The target is a DUF3572 domain-containing protein from unclassified Alphaproteobacteria.

Target sequence: MILKNPIIPSDTAETIALRALAYVVGRDTALKQLIAQTGVAPSSLHERASDPALLAGVLDFLFSNETFLVDFCEIEGFSPDNLDHVRQALSGAPTDW

Starting nanobody binder, numbered sequentially along the chain: QVQLVESGGGLVQAGGSLRLSCTASGRNLGLFDVAWFRQAPGKERDRVSAIGSTKGGTWYHDSVKGRFTISRDNAKNTVYLQMNSLKPEDTAVYYCAARSLLGPPSSDDTAYWGQGTQVTVSS

Backbone model:
Amino acid sequence: MILKNPIIPSDTAETIALRALAYVVGRDTALKQLIAQTGVAPSSLHERASDPALLAGVLDFLFSNETFLVDFCEIEGFSPDNLDHVRQALSGAPTDW
Amino acid sequence: QVQLVESGGGLVQAGGSLRLSCTASGRNLGLFDVAWFRQAPGKERDRVSAIGSTKGGTWYHDSVKGRFTISRDNAKNTVYLQMNSLKPEDTAVYYCAARSLLGPPSSDDTAYWGQGTQVTVSS
């Protein structure tokens, strides 16, 4: 068995997070919950798809909503632990207020 | 819409402690960056502390480091500011503000603000 590499480069993390965005926008129930929980404008999801902050927010939504998280991980072949490492590769401190 | 309500302010002697609460209704505050600001009479509003929507990344202004602690309890949809070793210069109206990572970057028009709670630290 080949050991999985736990280090995820930032460009790989952004690609995986884009798949998470596509998952959410492609499912009415997930999209409605994202809008309800965060107030995000749906046009922002399209316009800002390359913004690491938006992508991090989508992953945070999945982590807060276990049903969607498990479903996404099964579809994409990720473990939740691997997805947590993806999120960490996108993170930054909230310093720009 | 998110409605933020601050509480826990009051009058306290220097060296004392207070815990401020910022409670949200509506949105899931766990998906927001939250910051505490303060404004003393005749002064500009200053950022005091912040906590990220992620795994709890935190920031503190140098004047409060070691004395103030920000935390969140997502089950109660609440962010706390524990203020220890209070000084008279900490006297201000304290506001919480919340901004989603999914909002536009660097824009205050996506931030929600509470109405503030007064903290007065006497000598």

All structures and changes in binding described here are computed predictions, not laboratory measurements.

## Variant 1: Asp33Asn and Ile51Tyr

The binder's Asp33, in CDR1, rests against the target's Trp97, while Ile51, in CDR2, grazes the target's Pro94. Against the starting design, Asp33Asn with Ile51Tyr is predicted to tie on binding. Asn33 keeps Trp97 and adds Pro94, but the larger Tyr51 still only brushes that proline. Neighboring CDR2 contacts shift without apparent net benefit, and the starting design remains the current lead.

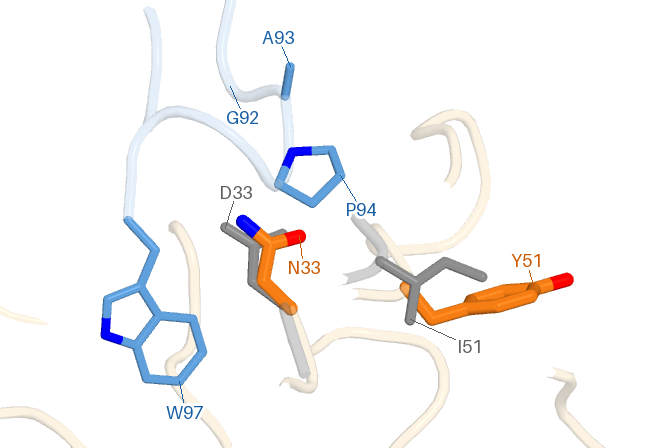
Asp33Asn and Ile51Tyr near the target's Pro94 and Trp97, with old side chains in gray, new ones in orange and target residues in blue. Only one of the repeated predictions is pictured each time, with dashes for its possible hydrogen bonds; the discussion ignores those that don't recur across predictions.

## Variant 2: Asn28Phe

In CDR1, Asn28 lies against the target's Gln37 and hydrogen-bonds to it, both backbone to backbone and through an additional link. The predicted consequence of Asn28Phe for complex formation is a gain. Phe28 keeps the backbone bond and the packing but gives up the additional link, and the binder's Leu31 now reaches Gln37 too. A broad ring may cover this surface more profitably than a small amide can. This variant becomes the current lead.

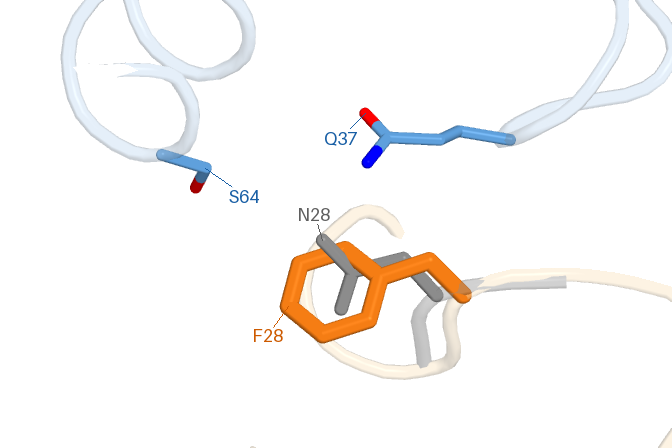
Asn28Phe beside the target's Gln37 and Ser64.

## Variant 3: Leu101His and Leu102Phe

Both swaps fall in CDR3. Leu101 touches the target's Gly57 and makes a backbone hydrogen bond to its Arg48. Leu102 sits among the target's Leu34, Thr38, Val40, Leu54 and Gly57. The model suggests that the double variant is probably a better binder.

His101 retains the old contacts and adds the target's Ala53, hydrogen-bonding to its backbone. Phe102 extends to the target's Leu45 and Val58 and makes its own backbone bond to Arg48. Fuller occupation of a hydrophobic pocket and a new polar anchor are both plausible causes, and this comparison cannot separate them. Both swaps enter the current lead.

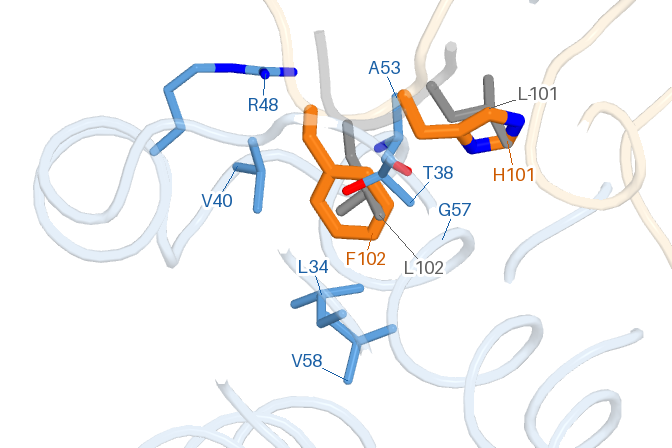
Leu101His and Leu102Phe among the target's Leu34, Thr38, Val40, Arg48, Ala53, Gly57 and Val58.

## Variant 4: Phe28Asn and Arg99Lys

The binder's Phe28 lies against the target's Gln37. Arg99, in CDR3, forms a salt bridge with the target's Asp96 and leans on its Trp97. Together, Phe28Asn and Arg99Lys are expected to lower affinity. Asn28 recovers its extra hydrogen bond, while Lys99 stays against Trp97 but trades the salt bridge for a bond to the Asp96 backbone. Losing either the ring or the ion pair could be responsible, and neither swap is kept.

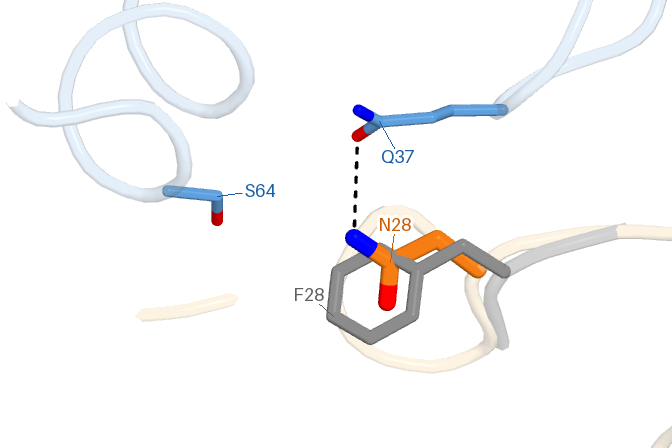
Phe28Asn with the target's Gln37 and Ser64.

## Variant 5: His101Met

The binder's His101 touches the target's Ala53 and Gly57, with hydrogen bonds to Arg48 and the Ala53 backbone. Against the current lead, His101Met is predicted to lose on binding. Met101 keeps Arg48 and Gly57 and meets the target's Ala56, but it cannot donate a side-chain hydrogen bond to Ala53. The binder's Thr54 also loses its hold on the target's Asp60 and Ser64. Hydrophobic contact seems a poor substitute for the histidine's polar anchor, so His101 stays.

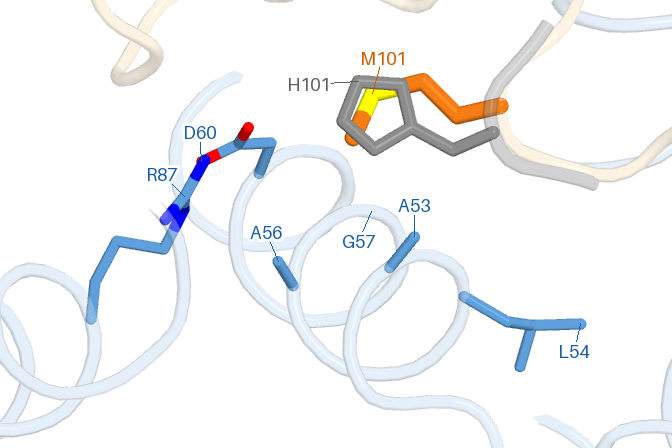
His101Met near the target's Ala53, Ala56, Gly57 and Asp60.

## Variant 6: Phe28Asn

Here the binder's Phe28, which packs and makes a backbone bond with the target's Gln37, is swapped on its own. The computed effect on complex formation is a loss. Asn28 again adds a hydrogen bond to Gln37, while the binder's framework Phe37 slips away from the target's Trp97. The extra bond apparently does not repay the missing ring, and Phe28 is retained. This swap could by itself account for variant 4, leaving the cost of Arg99Lys unknown.

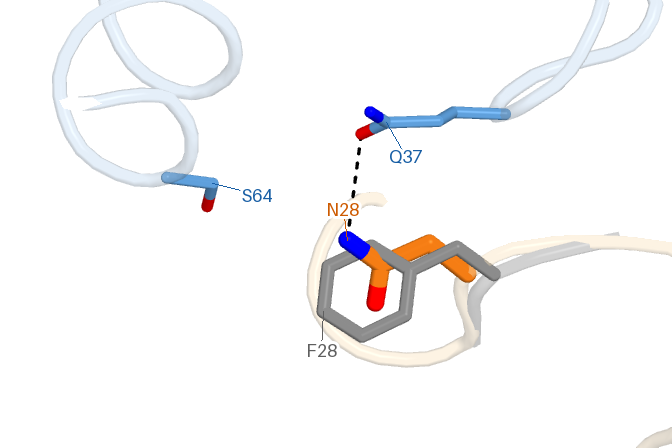
Phe28Asn next to the target's Gln37 and Ser64.

## Variant 7: Phe28Gln

This swap puts a longer amide in place of the binder's Phe28, against the target's Gln37. By prediction, the result is probably a much worse binder. Gln28 preserves the backbone bond and the packing, but the binder's Phe32 loses the target's Thr38. With neither the ring nor the extra bond that asparagine makes, glutamine may support CDR1 poorly, although the contacts hardly explain so large a drop. The current lead stands.

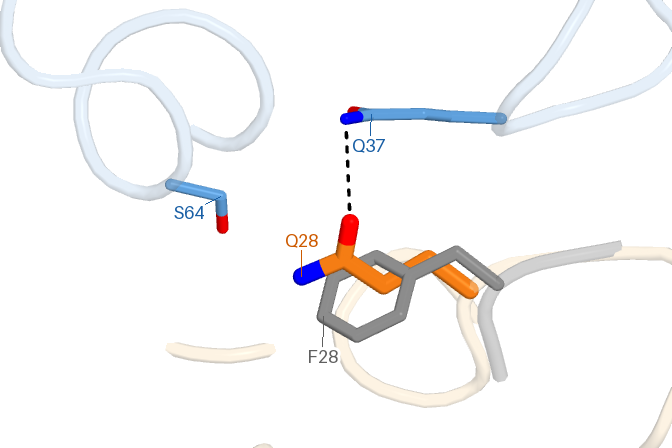
Phe28Gln alongside the target's Gln37 and Ser64.

## Variant 8: Ala97Val

The binder's Ala97, at the base of CDR3, touches the target's Trp97. Ala97Val is expected to leave affinity about the same. Val97 meets the same tryptophan and finds no new partner. There seems to be room for a little more nonpolar bulk but no reward for it, and the current lead keeps alanine.

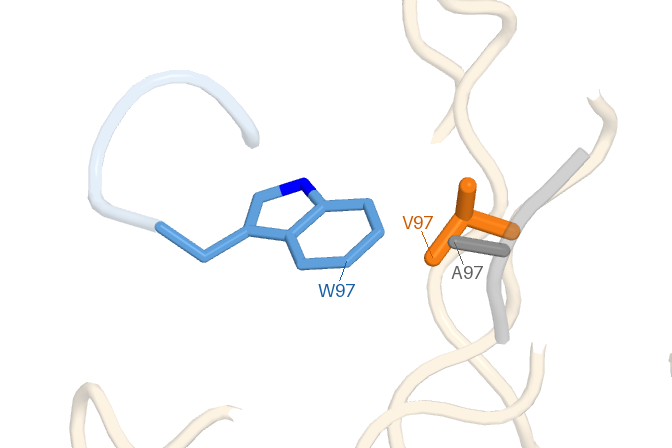
The binder's Ala97Val swap beside the target's Trp97.

## Variant 9: Leu31Val and Arg99Gln

In CDR1, Leu31 spans the target's Gln37, Thr38, Asp60 and Phe61. The binder's Arg99 pairs with the target's Asp96 and lies against its Trp97. Compared with the current lead, this variant is predicted to lose heavily on binding. The shorter Val31 no longer reaches Asp60, and the neutral Gln99 keeps Trp97 but forfeits the salt bridge. Poorer packing and lost charge pairing may both contribute, in unknown shares. Neither swap is carried forward.

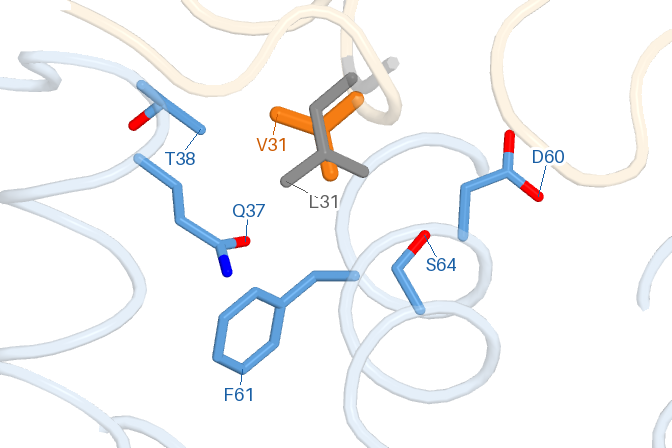
Leu31Val among the target's Gln37, Thr38, Asp60, Phe61 and Ser64.

## Variant 10: Phe28Leu and Ser106Tyr

The binder's Phe28 rests on the target's Gln37, whereas Ser106, in CDR3, has no lasting contact with the target. For complex formation, Phe28Leu with Ser106Tyr brings a predicted loss. Leu28 preserves the Gln37 contacts, and Tyr106 only skims the target's Asp96. A preference for an aromatic ring at position 28, beyond simple hydrophobicity, would fit the earlier swaps there, but the tyrosine could also be at fault. Both are set aside.

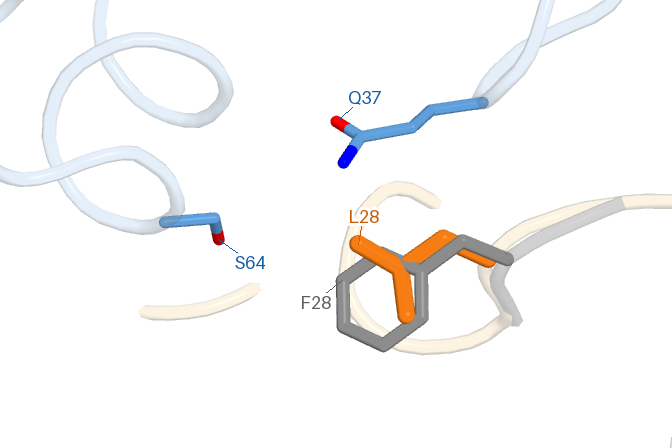
Phe28Leu near the target's Gln37 and Ser64.

## Variant 11: Phe102Met

The binder's Phe102 occupies the pocket lined by the target's Leu34, Thr38, Val40, Leu45, Leu54, Gly57 and Val58, and its backbone bonds to Arg48. In the model, Phe102Met is probably a far weaker binder. Met102 keeps the backbone bond but, like the original leucine, misses Leu45 and Val58. Its neighbor His101 also loses Gly57 and the bond to Ala53. The rigid ring likely both fills the pocket and steadies the loop, and it stays in the current lead.

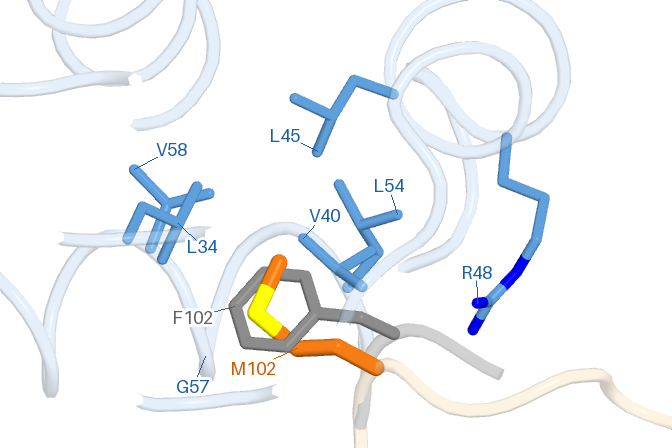
Phe102Met amid the target's Leu34, Val40, Leu45, Arg48, Leu54, Gly57 and Val58.

## Variant 12: His101Asp

An acidic side chain replaces the binder's His101, which hydrogen-bonds to the target's Arg48 and Ala53 and touches Gly57. His101Asp is expected to lower affinity sharply. Asp101 keeps the Arg48 bond and still touches Ala53, but it loses Gly57 and the bond to the Ala53 backbone. It also brings a negative charge close to the target's Asp60. Repulsion on top of the lost anchor would explain why it fares worse than methionine. His101 is retained.

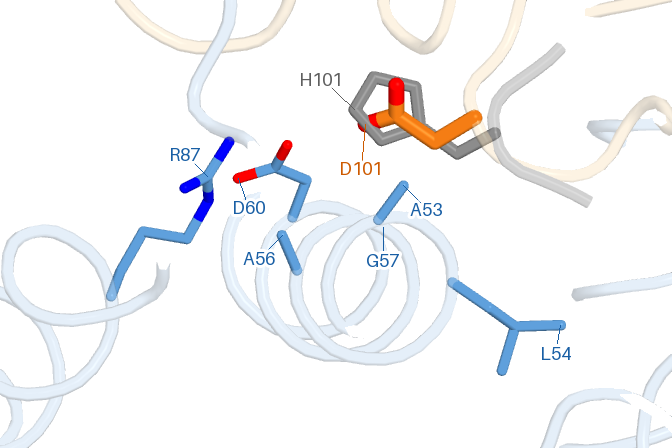
His101Asp near the target's Ala53, Gly57, Asp60 and Arg87.

## Variant 13: Gly56Tyr

The binder's Gly56, in CDR2, makes only glancing contact with the target's Arg87. Against the current lead, Gly56Tyr is predicted to tie on binding. Tyr56 settles against the target's Arg87 and Gln88, while the binder's Thr54 loses its hydrogen bond to the target's Ser64. The changes may offset each other, or this edge of the interface may simply contribute little. Glycine stays.

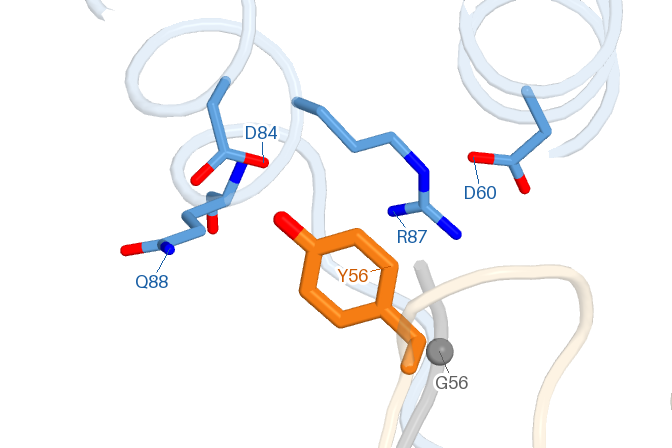
Gly56Tyr beside the target's Asp84, Arg87 and Gln88.

## Variant 14: Thr54Gly

Also in CDR2, Thr54 touches the target's Asp60 and hydrogen-bonds to its Ser64. The modelled consequence of Thr54Gly for complex formation is a gain. Gly54 loses the bond and only brushes Asp60, and the binder's Lys55 leaves the target's Arg87, so the contacts do not explain the result. Glycine may relieve crowding or let the loop adopt a more comfortable shape. This variant becomes the current lead.

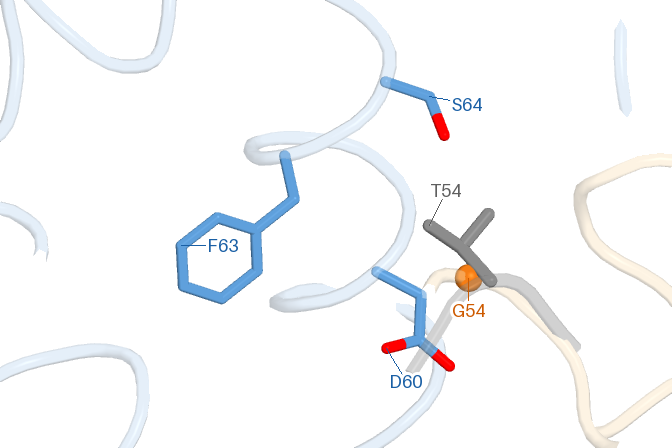
Thr54Gly near the target's Asp60, Phe63 and Ser64.

## Variant 15: Gly52Ser

The binder's Gly52, in CDR2, lies just within reach of the target's Pro94. The prediction for Gly52Ser is probably a neutral change. Ser52 touches the proline just as lightly, and the binder's Ala50 loses contact with it. The added hydroxyl finds no hydrogen-bond partner on the target, which may be why it brings nothing. The current lead is unchanged.

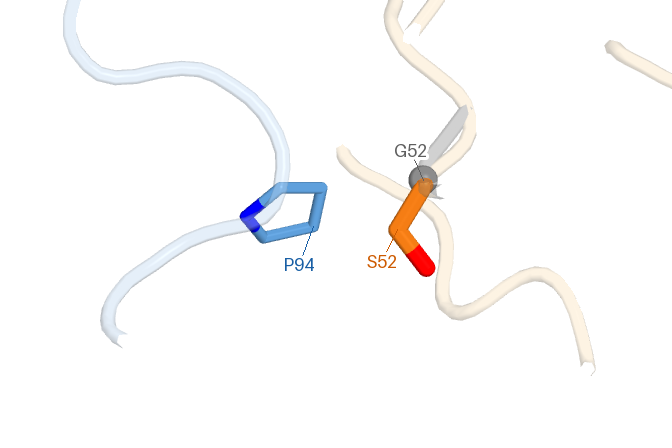
Gly52Ser next to the target's Pro94.

## Variant 16: Pro105Ser

In the current lead, Pro105 of CDR3 has no consistent contact with the target. Pro105Ser is expected to leave affinity essentially intact. Ser105 grazes the target's Arg48, while the binder's Phe102 loses its backbone bond to that residue. The binder's Arg47 and Ala50 also ease away from the target's Thr95 and Pro94, respectively. These contacts and the proline's rigidity appear dispensable here, but with no advantage the swap is not kept.

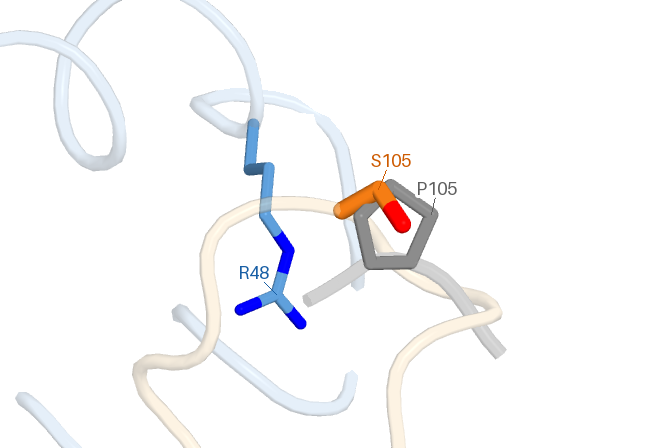
Pro105Ser beside the target's Arg48.

## Variant 17: Leu31Ile

This swap changes the shape, but not the size, of the binder's Leu31, which contacts the target's Gln37, Thr38, Asp60 and Phe61. Against the current lead, Leu31Ile is predicted to lose by a wide margin. Ile31 no longer reaches Phe61, and the binder's Ala50 parts from the target's Pro94. Isoleucine, like the valine in variant 9, branches close to the backbone, which may keep it from spanning this patch as leucine does. Leu31 stays.

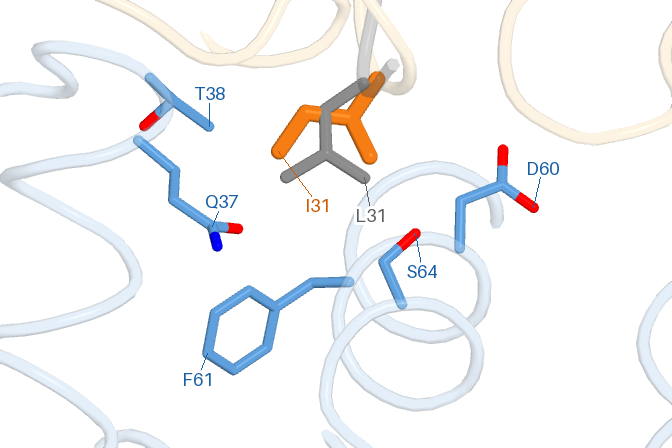
Leu31Ile among the target's Gln37, Thr38, Asp60, Phe61 and Ser64.

## Variant 18: Ser53Tyr

The binder's Ser53, in CDR2, hydrogen-bonds to the target's Asp60. The computed effect of Ser53Tyr on complex formation is a large loss. Tyr53 gives up that bond, lies across the target's Ala56, Gly57 and Asp60, and bonds to the backbone of the target's Ala53. The binder's His101 loses its own bond to that backbone. The tyrosine thus seems to compete with CDR3 for the same site, adding contact at the expense of existing anchors, and it is not kept.

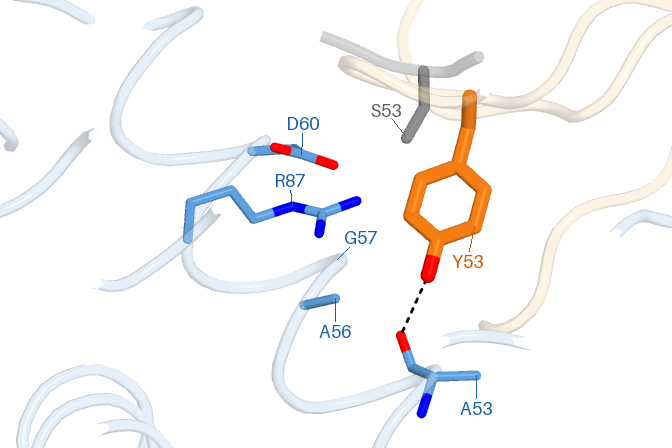
Ser53Tyr near the target's Ala53, Ala56, Gly57, Asp60 and Arg87.

## What the target asks of a binder

The best design overall is variant 14, which carries Asn28Phe, Thr54Gly, Leu101His and Leu102Phe. It is predicted to bind far better than the starting design, and its interface is modelled with confidence.

Final sequence: QVQLVESGGGLVQAGGSLRLSCTASGRFLGLFDVAWFRQAPGKERDRVSAIGSGKGGTWYHDSVKGRFTISRDNAKNTVYLQMNSLKPEDTAVYYCAARSHFGPPSSDDTAYWGQGTQVTVSS

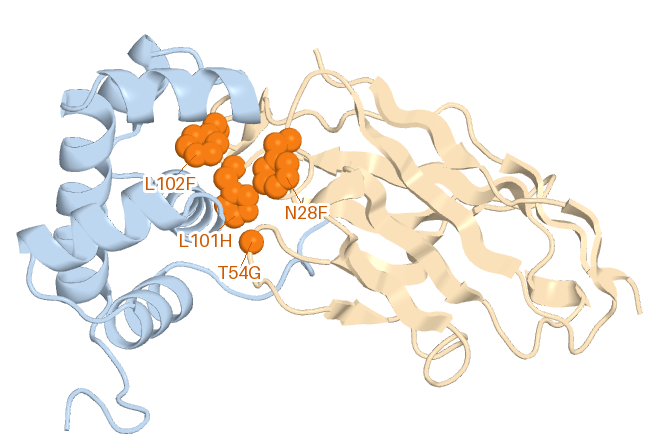
The final complex, with the target in pale blue, the binder in pale orange and the side chains that differ from the start as orange spheres.

In CDR3, the predictions favor phenylalanine at position 102, filling the target's hydrophobic pocket as far as Leu45 and Val58. Beside it they favor histidine at 101, bonded to the backbone of the target's Ala53, while the loop's own backbone holds the target's Arg48. In CDR1, they favor an aromatic ring at 28, against the target's Gln37, and leucine at 31, reaching both Asp60 and Phe61 of the target. In CDR2, they favor small residues: serine at 53 to bond with the target's Asp60, and glycine at 54.

The target's Trp97 is held by the binder's Ala35, Arg47, Ala97, Arg99 and Ala111. Keeping Arg99 for its salt bridge to the target's Asp96 is prudent, although it was never swapped alone.

The predictions disfavor amides at binder position 28, branching near the backbone at 31, a bulky ring at 53, negative charge at 101, and methionine at 101 or 102. The swaps tried at binder positions 33, 51, 52, 56, 97 and 105 make little predicted difference. Overall, the models favor side chains that fit the central pocket and the neighboring helical surface closely, without displacing one another's hydrogen bonds.